The starting design is a nanobody (VHH) directed at an HTH arsR-type domain-containing protein from Micromonosporaceae.

Target sequence: MAGQTFLEADSVAAAALLGAIASPVRWRLLAFLADGATRCVCELQPVAAVPTGLLSYHLRVLREAGLVRATRRGTRVYYTIVADLPEQLHRALPAPGYACADPSVDEAVTR

Starting nanobody: QVQLVESGGGLVQPGRSLRLSCAASGYSIAPYSLAWYRQAPGKQRELVASINILGSTDYADSVKGRFTISRDNGKNTVYLQMNSLKPEDTAVYYCNVGQGSYWGQGTQVTVSS

A model of the two together, with the target as the first chain:
């Protein structure tokens, strides 16, 4: 039975991870950070488009879940996405039992 | 109030094992990354082991193969199993929740004959 891997995350852990990203604000922040760049809070403010206190809350949720890292440089705090987030999401989701593969591809060329 | 209580430290002979526990109260650990750090006298605090929300682990090179971090969300507790202890493992061990958001007060581990 070797060779096939299913997601083994328990339901509590999977719900916690998905809950950490289940916010339009947090999704926008993660999408903006997805290129791996380190960005200050000043750059995140317009992306979040919420009052500063609520931005702080959302960034705390992401940081505490381990989805972003925070670094202080002087008076500014900078954020970077955690590189293994896609792997974490893959492990949290139920794996489909099959691939829907269609070996025939019919590309009609039209004008 | 968020509280973290470490336990399981003590004085042991080289080659022996200890299991550290860190129990959280006032909140669930489930949505957090967790870690153990240690600090020897006169040295900087260093990461020993971390575990993410889904249970994936990472270790300092000096402890790989000897230490195992685990989490039990149902008991709201993170553990560090420390096998084959060496004198250089002597330190105060701290549990950490949320990449620095919450720290325990530490538990002393001393490995000495």
């Amino acid at each position: 039975m070797a060779g096939q891997t299913f997601l083994e995350a328990d339901s509590v852990a999977a719900a916690a991870l998905l809950g950490a990203i289940a916010s339009p604000v947090r999704w926008r922040l993660l999408a903006f950070l997805a290129d791996g760049a380190t960005r200050c809070v000043c750059e995140l403010q317009p992306v979040a488009a919420v009052p500063t206190g609520l931005l702080s809350y959302h960034l705390r949720v992401l940081r505490e879940a381990g989805l972003v890292r925070a670094t202080r440089r002087g008076t500014r705090v900078y954020y970077t996405i955690v590189a293994d987030l896609p792997e974490q999401l893959h492990r949290a989701l139920p794996a489909p039992g099959y691939a829907c593969a269609d070996p025939s591809v019919d590309e009609a060329v039209t004008r | 109030q968020v509280q973290l209580v470490e336990s399981g430290g003590g004085l042991v002979q080289p080659g022996r094992s200890l299991r550290l526990s860190c129990a959280a109260s006032g909140y669930s650990i489930a949505p957090y990354s967790l870690a153990w750090y240690r600090q020897a006298p006169g040295k900087q605090r260093e990461l020993v082991a971390s575990i993410n929300i889904l249970g994936s682990t990472d270790y300092a090179d000096s402890v790989k193969g000897r230490f195992t971090i685990s989490r039990d969300n149902g008991k709201n507790t993170v553990y560090l199993q420390m096998n084959s202890l060496k004198p250089e493992d002597t330190a105060v061990y701290y549990c950490n929740v949320g990449q620095g958001s919450y720290w325990g007060q530490g538990t002393q581990v001393t490995v000495s004959s």

Residues are numbered sequentially along each chain, without an antibody numbering scheme. All structures and binding changes are computational predictions rather than measurements.

In CDR2, I53 and L54 lie against a helical surface formed by target A13, L17, A65, Q88 and A92, while S56 hydrogen-bonds to target R91. CDR1 meets target E64 through Y32 and the S33 backbone. In CDR3, G98, Q99, S101 and Y102 form hydrogen bonds around target R60, R63, E64 and V68.

## Mutant 1: I53L

Predicted binding after I53L is worse than that of the parent sequence, here the starting design. This CDR2 isoleucine rests against target A13, L17 and A65, whereas the leucine mutant has no reliable placement. The two side chains are equally large, suggesting that shape matters at this hydrophobic patch.

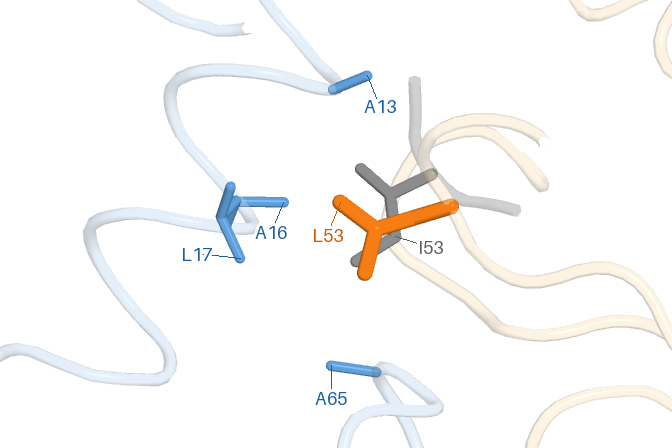
I53L near target A13, A16, L17 and A65, with the old side chain gray, the new one orange and target residues blue. Here and below, any dashes link polar atoms that lie close in one sampled model; some don't hold up in repeat predictions, and the text doesn't count them.

## Mutant 2: S101Q

Relative to the parent sequence, S101Q is predicted to disfavor complex formation. The CDR3 serine hydrogen-bonds to target R63 and E64, and with glutamine the binding mode becomes uncertain. The longer side chain may be unable to bond at such close range.

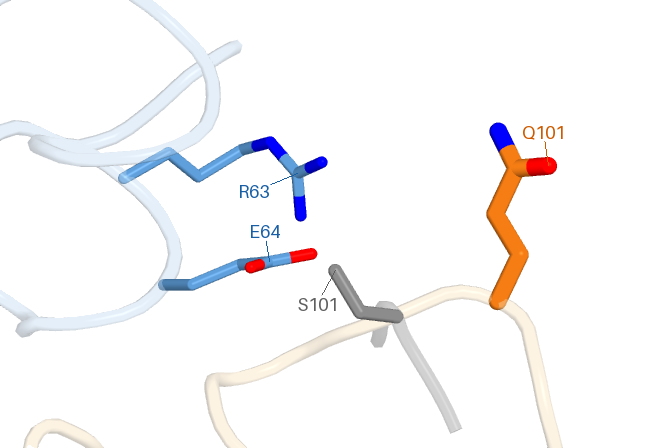
S101Q, laid onto the parent's pose, with target R63 and E64.

## Mutant 3: Q99D

When Q99D is introduced, the modelled complex is weaker. In CDR3, Q99 lies along target R63 and hydrogen-bonds to the backbone of R63 and V68. The mutant cannot be positioned with confidence. Aspartate is shorter and has no side-chain hydrogen-bond donor, which probably outweighs any attraction to the arginine.

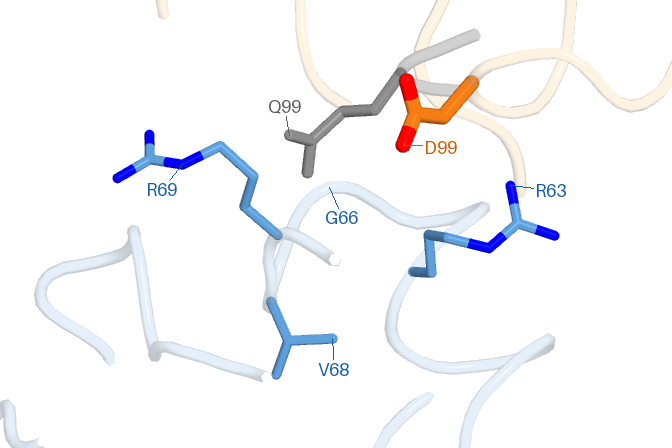
Q99D with target R63, G66, V68 and R69.

## Mutant 4: L54I

After L54I, the predicted affinity is higher. Isoleucine keeps the leucine's contacts with target A13, L17, Q88 and A92 and adds R91, while nanobody N52 now meets target Q88. Branching nearer the backbone appears to seat CDR2 more snugly. This mutant becomes the parent sequence.

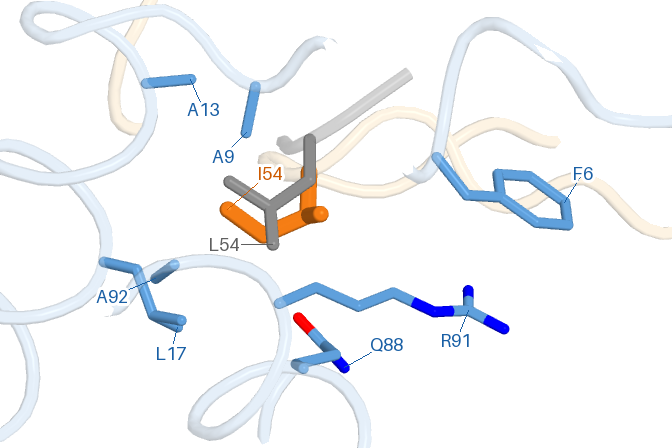
L54I with target F6, A9, A13, L17, Q88, R91 and A92.

## Mutant 5: A30D

Computed binding after A30D is on par with that of the parent sequence. The CDR1 alanine only grazes target V12 and A16. Aspartate leans on V12, and the nanobody's I54 backbone gains a hydrogen bond to target R91, with no evident net benefit. A30 is retained.

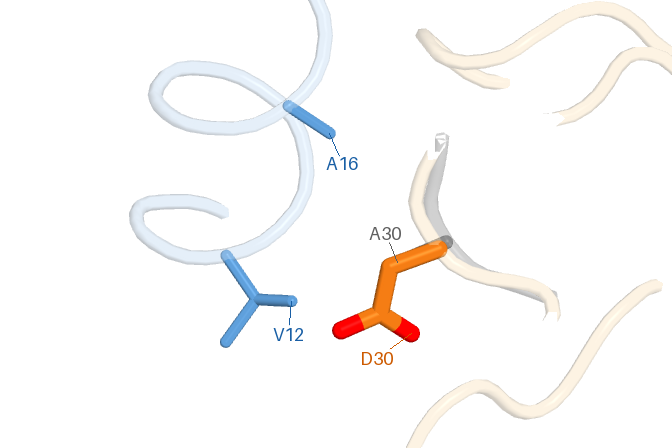
A30D with target V12 and A16.

## Mutant 6: S56G

Relative to the parent sequence, S56G seems to favor complex formation in the model. The serine's hydrogen bond to target R91 gives way to a marginal contact, so the contacts do not explain the gain. Glycine may let CDR2 adopt a more comfortable backbone conformation. The parent sequence now carries L54I/S56G.

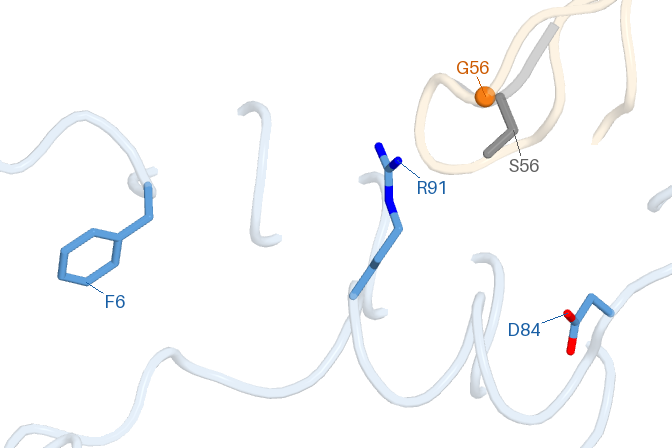
S56G with target F6, D84 and R91.

## Mutant 7: S101H

With S101H, the complex is predicted to be much weaker. A bulky ring replaces the hydroxyl that bonds to target R63 and E64, and no dependable pose emerges. Like the glutamine result, this suggests that polarity is insufficient unless the side chain is also small.

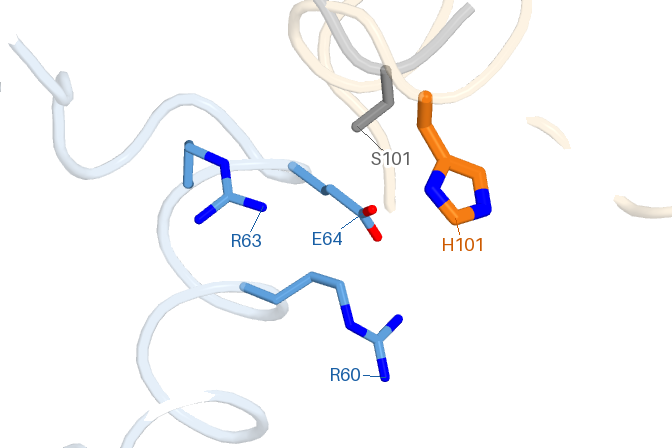
S101H with target R60, R63 and E64.

## Mutant 8: I53M

After I53M, the expected affinity is far lower. In the current parent, I53 covers target A13, A16, L17 and A65, while the methionine mutant lacks a well-defined orientation. A longer, flexible chain presumably fits this patch poorly despite being hydrophobic.

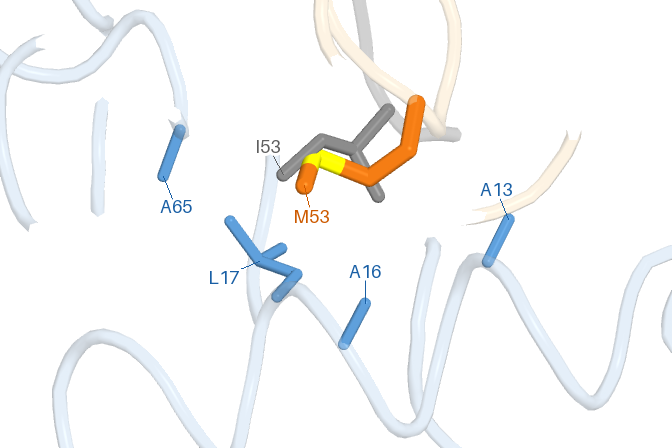
I53M with target A13, A16, L17 and A65.

## Mutant 9: Y32F

Predicted binding after Y32F matches that of the parent sequence. Either CDR1 ring lies against target E64, so the tyrosine hydroxyl appears dispensable. The substitution is not carried forward.

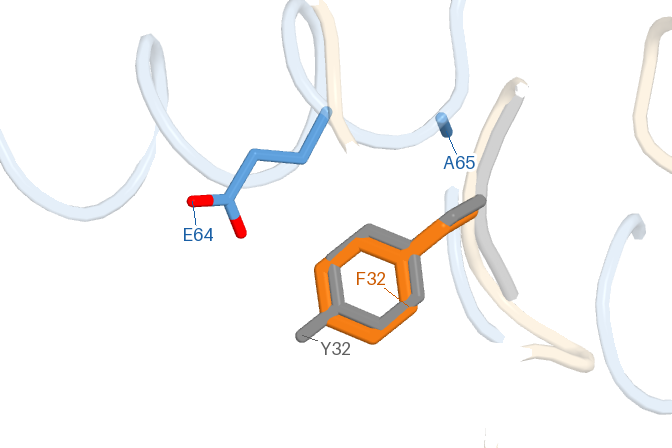
Y32F with target E64 and A65.

## Mutant 10: I54T

I54T is expected to disfavor complex formation relative to the parent sequence. In this parent, I54 contacts target A13, Q88, R91 and A92, and its backbone hydrogen-bonds to R91. Threonine reaches only L17 and Q88. It shares isoleucine's branching but is smaller and more polar, so nonpolar volume probably matters too.

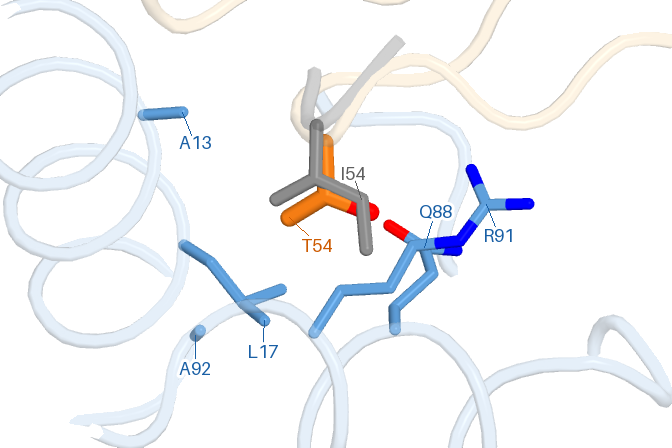
I54T with target A13, L17, Q88, R91 and A92.

## Mutant 11: I54F

When I54F is introduced, the computed complex is much weaker. Isoleucine's fit among target A13, Q88, R91 and A92 is replaced by an uncertain arrangement. The rigid ring is likely too large for the space between these helices.

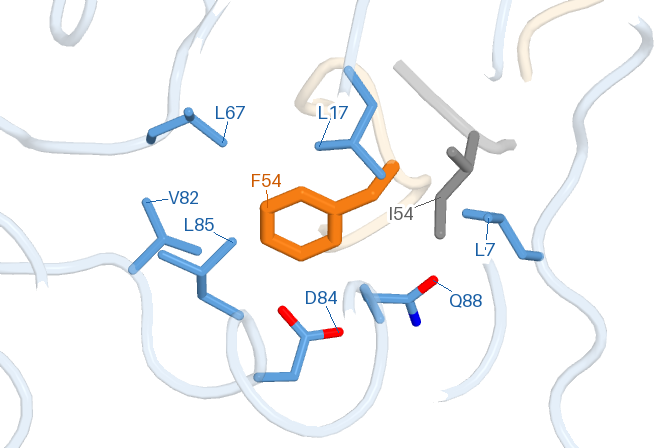
I54F with target L7, L17, L67, V82, D84, L85 and Q88.

## Mutant 12: A30V

After A30V, the predicted affinity is essentially the same. Valine makes firmer contact with target V12 than alanine does. Since neither a charged nor a hydrophobic replacement shifts the outcome, this position appears peripheral. Alanine stays.

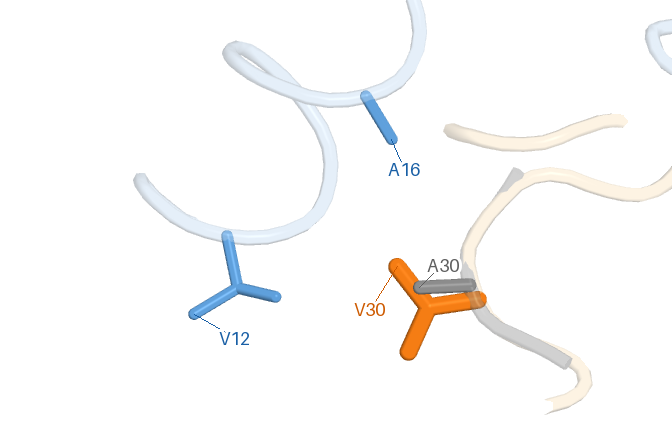
A30V with target V12 and A16.

## Mutant 13: G55D

Modelled binding after G55D is worse than that of the parent sequence. The CDR2 glycine just brushes target R91, and aspartate forms neither a salt bridge with it nor any other persistent target contact. The cost may instead come from restricting the loop backbone.

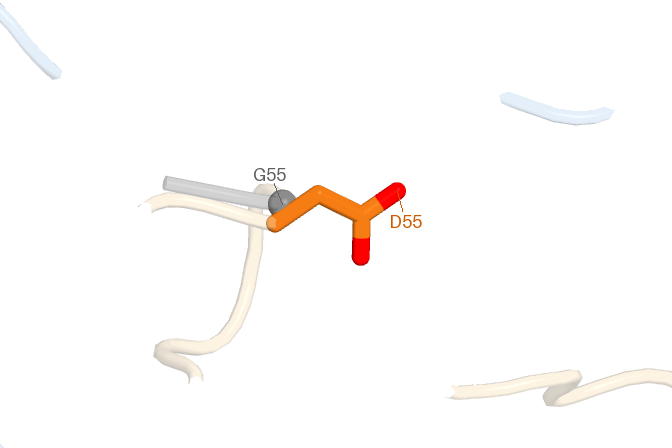
G55D, with no target residue close enough to be drawn.

## Mutant 14: I53Q

Relative to the parent sequence, I53Q is predicted to strongly disfavor complex formation. It puts a polar amide where isoleucine meets target A13, A16, L17 and A65, and the mutant has no trustworthy placement. Together with leucine and methionine, this points to a need for both hydrophobicity and isoleucine's shape.

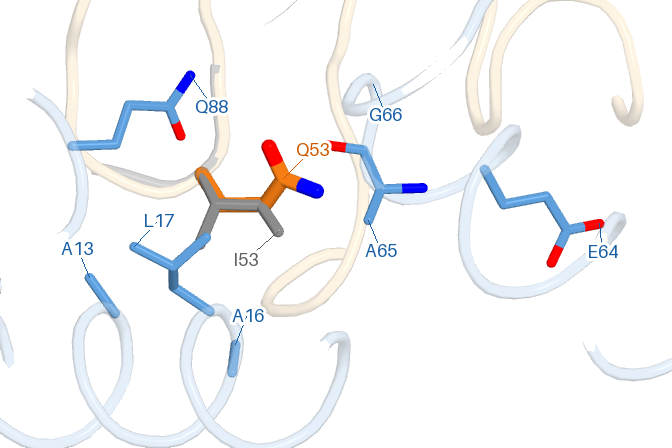
I53Q, laid onto the parent's pose, with target A13, A16, L17, E64, A65, G66 and Q88.

## Mutant 15: S33Y

When S33Y is introduced, the predicted complex is much tighter. The backbone hydrogen bond between this CDR1 position and target E64 persists, and tyrosine adds contact with target G66. Because that loop glycine has no side chain, it plausibly offers the ring an open surface. The parent sequence becomes S33Y/L54I/S56G.

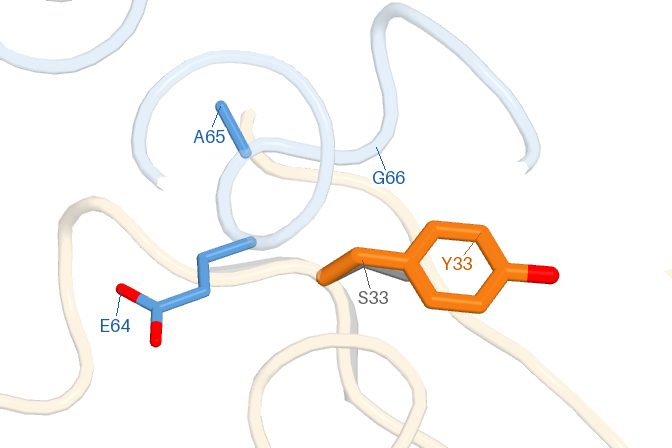
S33Y with target E64, A65 and G66.

## Mutant 16: I54Y

After I54Y, the computed affinity is far lower. Tyrosine keeps contact with target Q88 and R91 but loses A13 and A92, and nanobody N52 parts from Q88. As with phenylalanine, the ring seems too bulky for the site. I54 is retained.

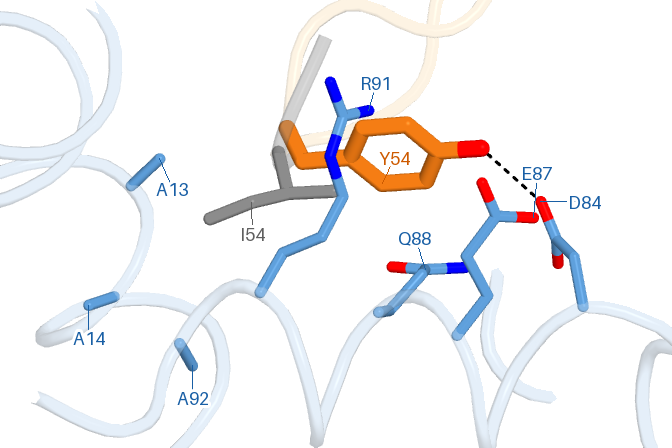
I54Y with target A13, A14, D84, E87, Q88, R91 and A92.

## Final design and target preferences

The best design overall is S33Y/L54I/S56G. It has a confidently modelled interface and is predicted to bind far better than the starting design.

Final nanobody: QVQLVESGGGLVQPGRSLRLSCAASGYSIAPYYLAWYRQAPGKQRELVASINIIGGTDYADSVKGRFTISRDNGKNTVYLQMNSLKPEDTAVYYCNVGQGSYWGQGTQVTVSS

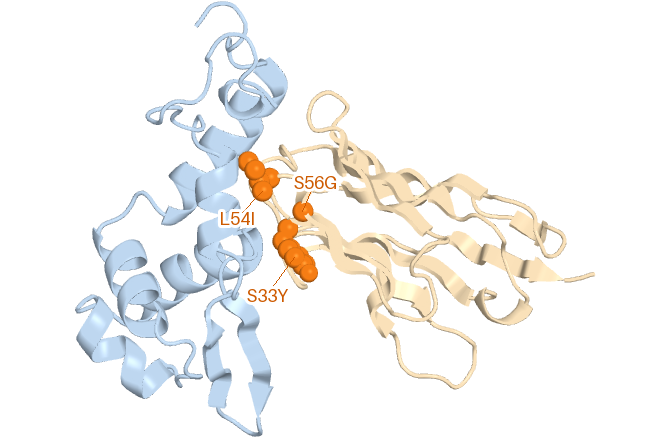
The final complex, with the target pale blue, the nanobody pale orange and side chains that differ from the start as orange spheres.

The predictions favor compact hydrophobic side chains on the target's helical surface. Isoleucine is preferred at nanobody position 53, against target A13, A16, L17 and A65, and at position 54, against A13, Q88, R91 and A92. They disfavor leucine, methionine and glutamine at 53, and threonine and especially aromatic rings at 54. Glycine is favored over aspartate at 55 and over serine at 56.

Around target R63 and E64, the predictions favor closely fitted hydrogen bonds: from the backbones of nanobody residues 33 and 98, from glutamine at 99, which also reaches the target V68 backbone, and from serine at 101. They argue against aspartate at 99 and larger polar residues at 101. Position 32 accepts tyrosine or phenylalanine, and position 30 is tolerant. Added bulk is favored at position 33, where tyrosine contacts target G66 and gives the largest predicted gain.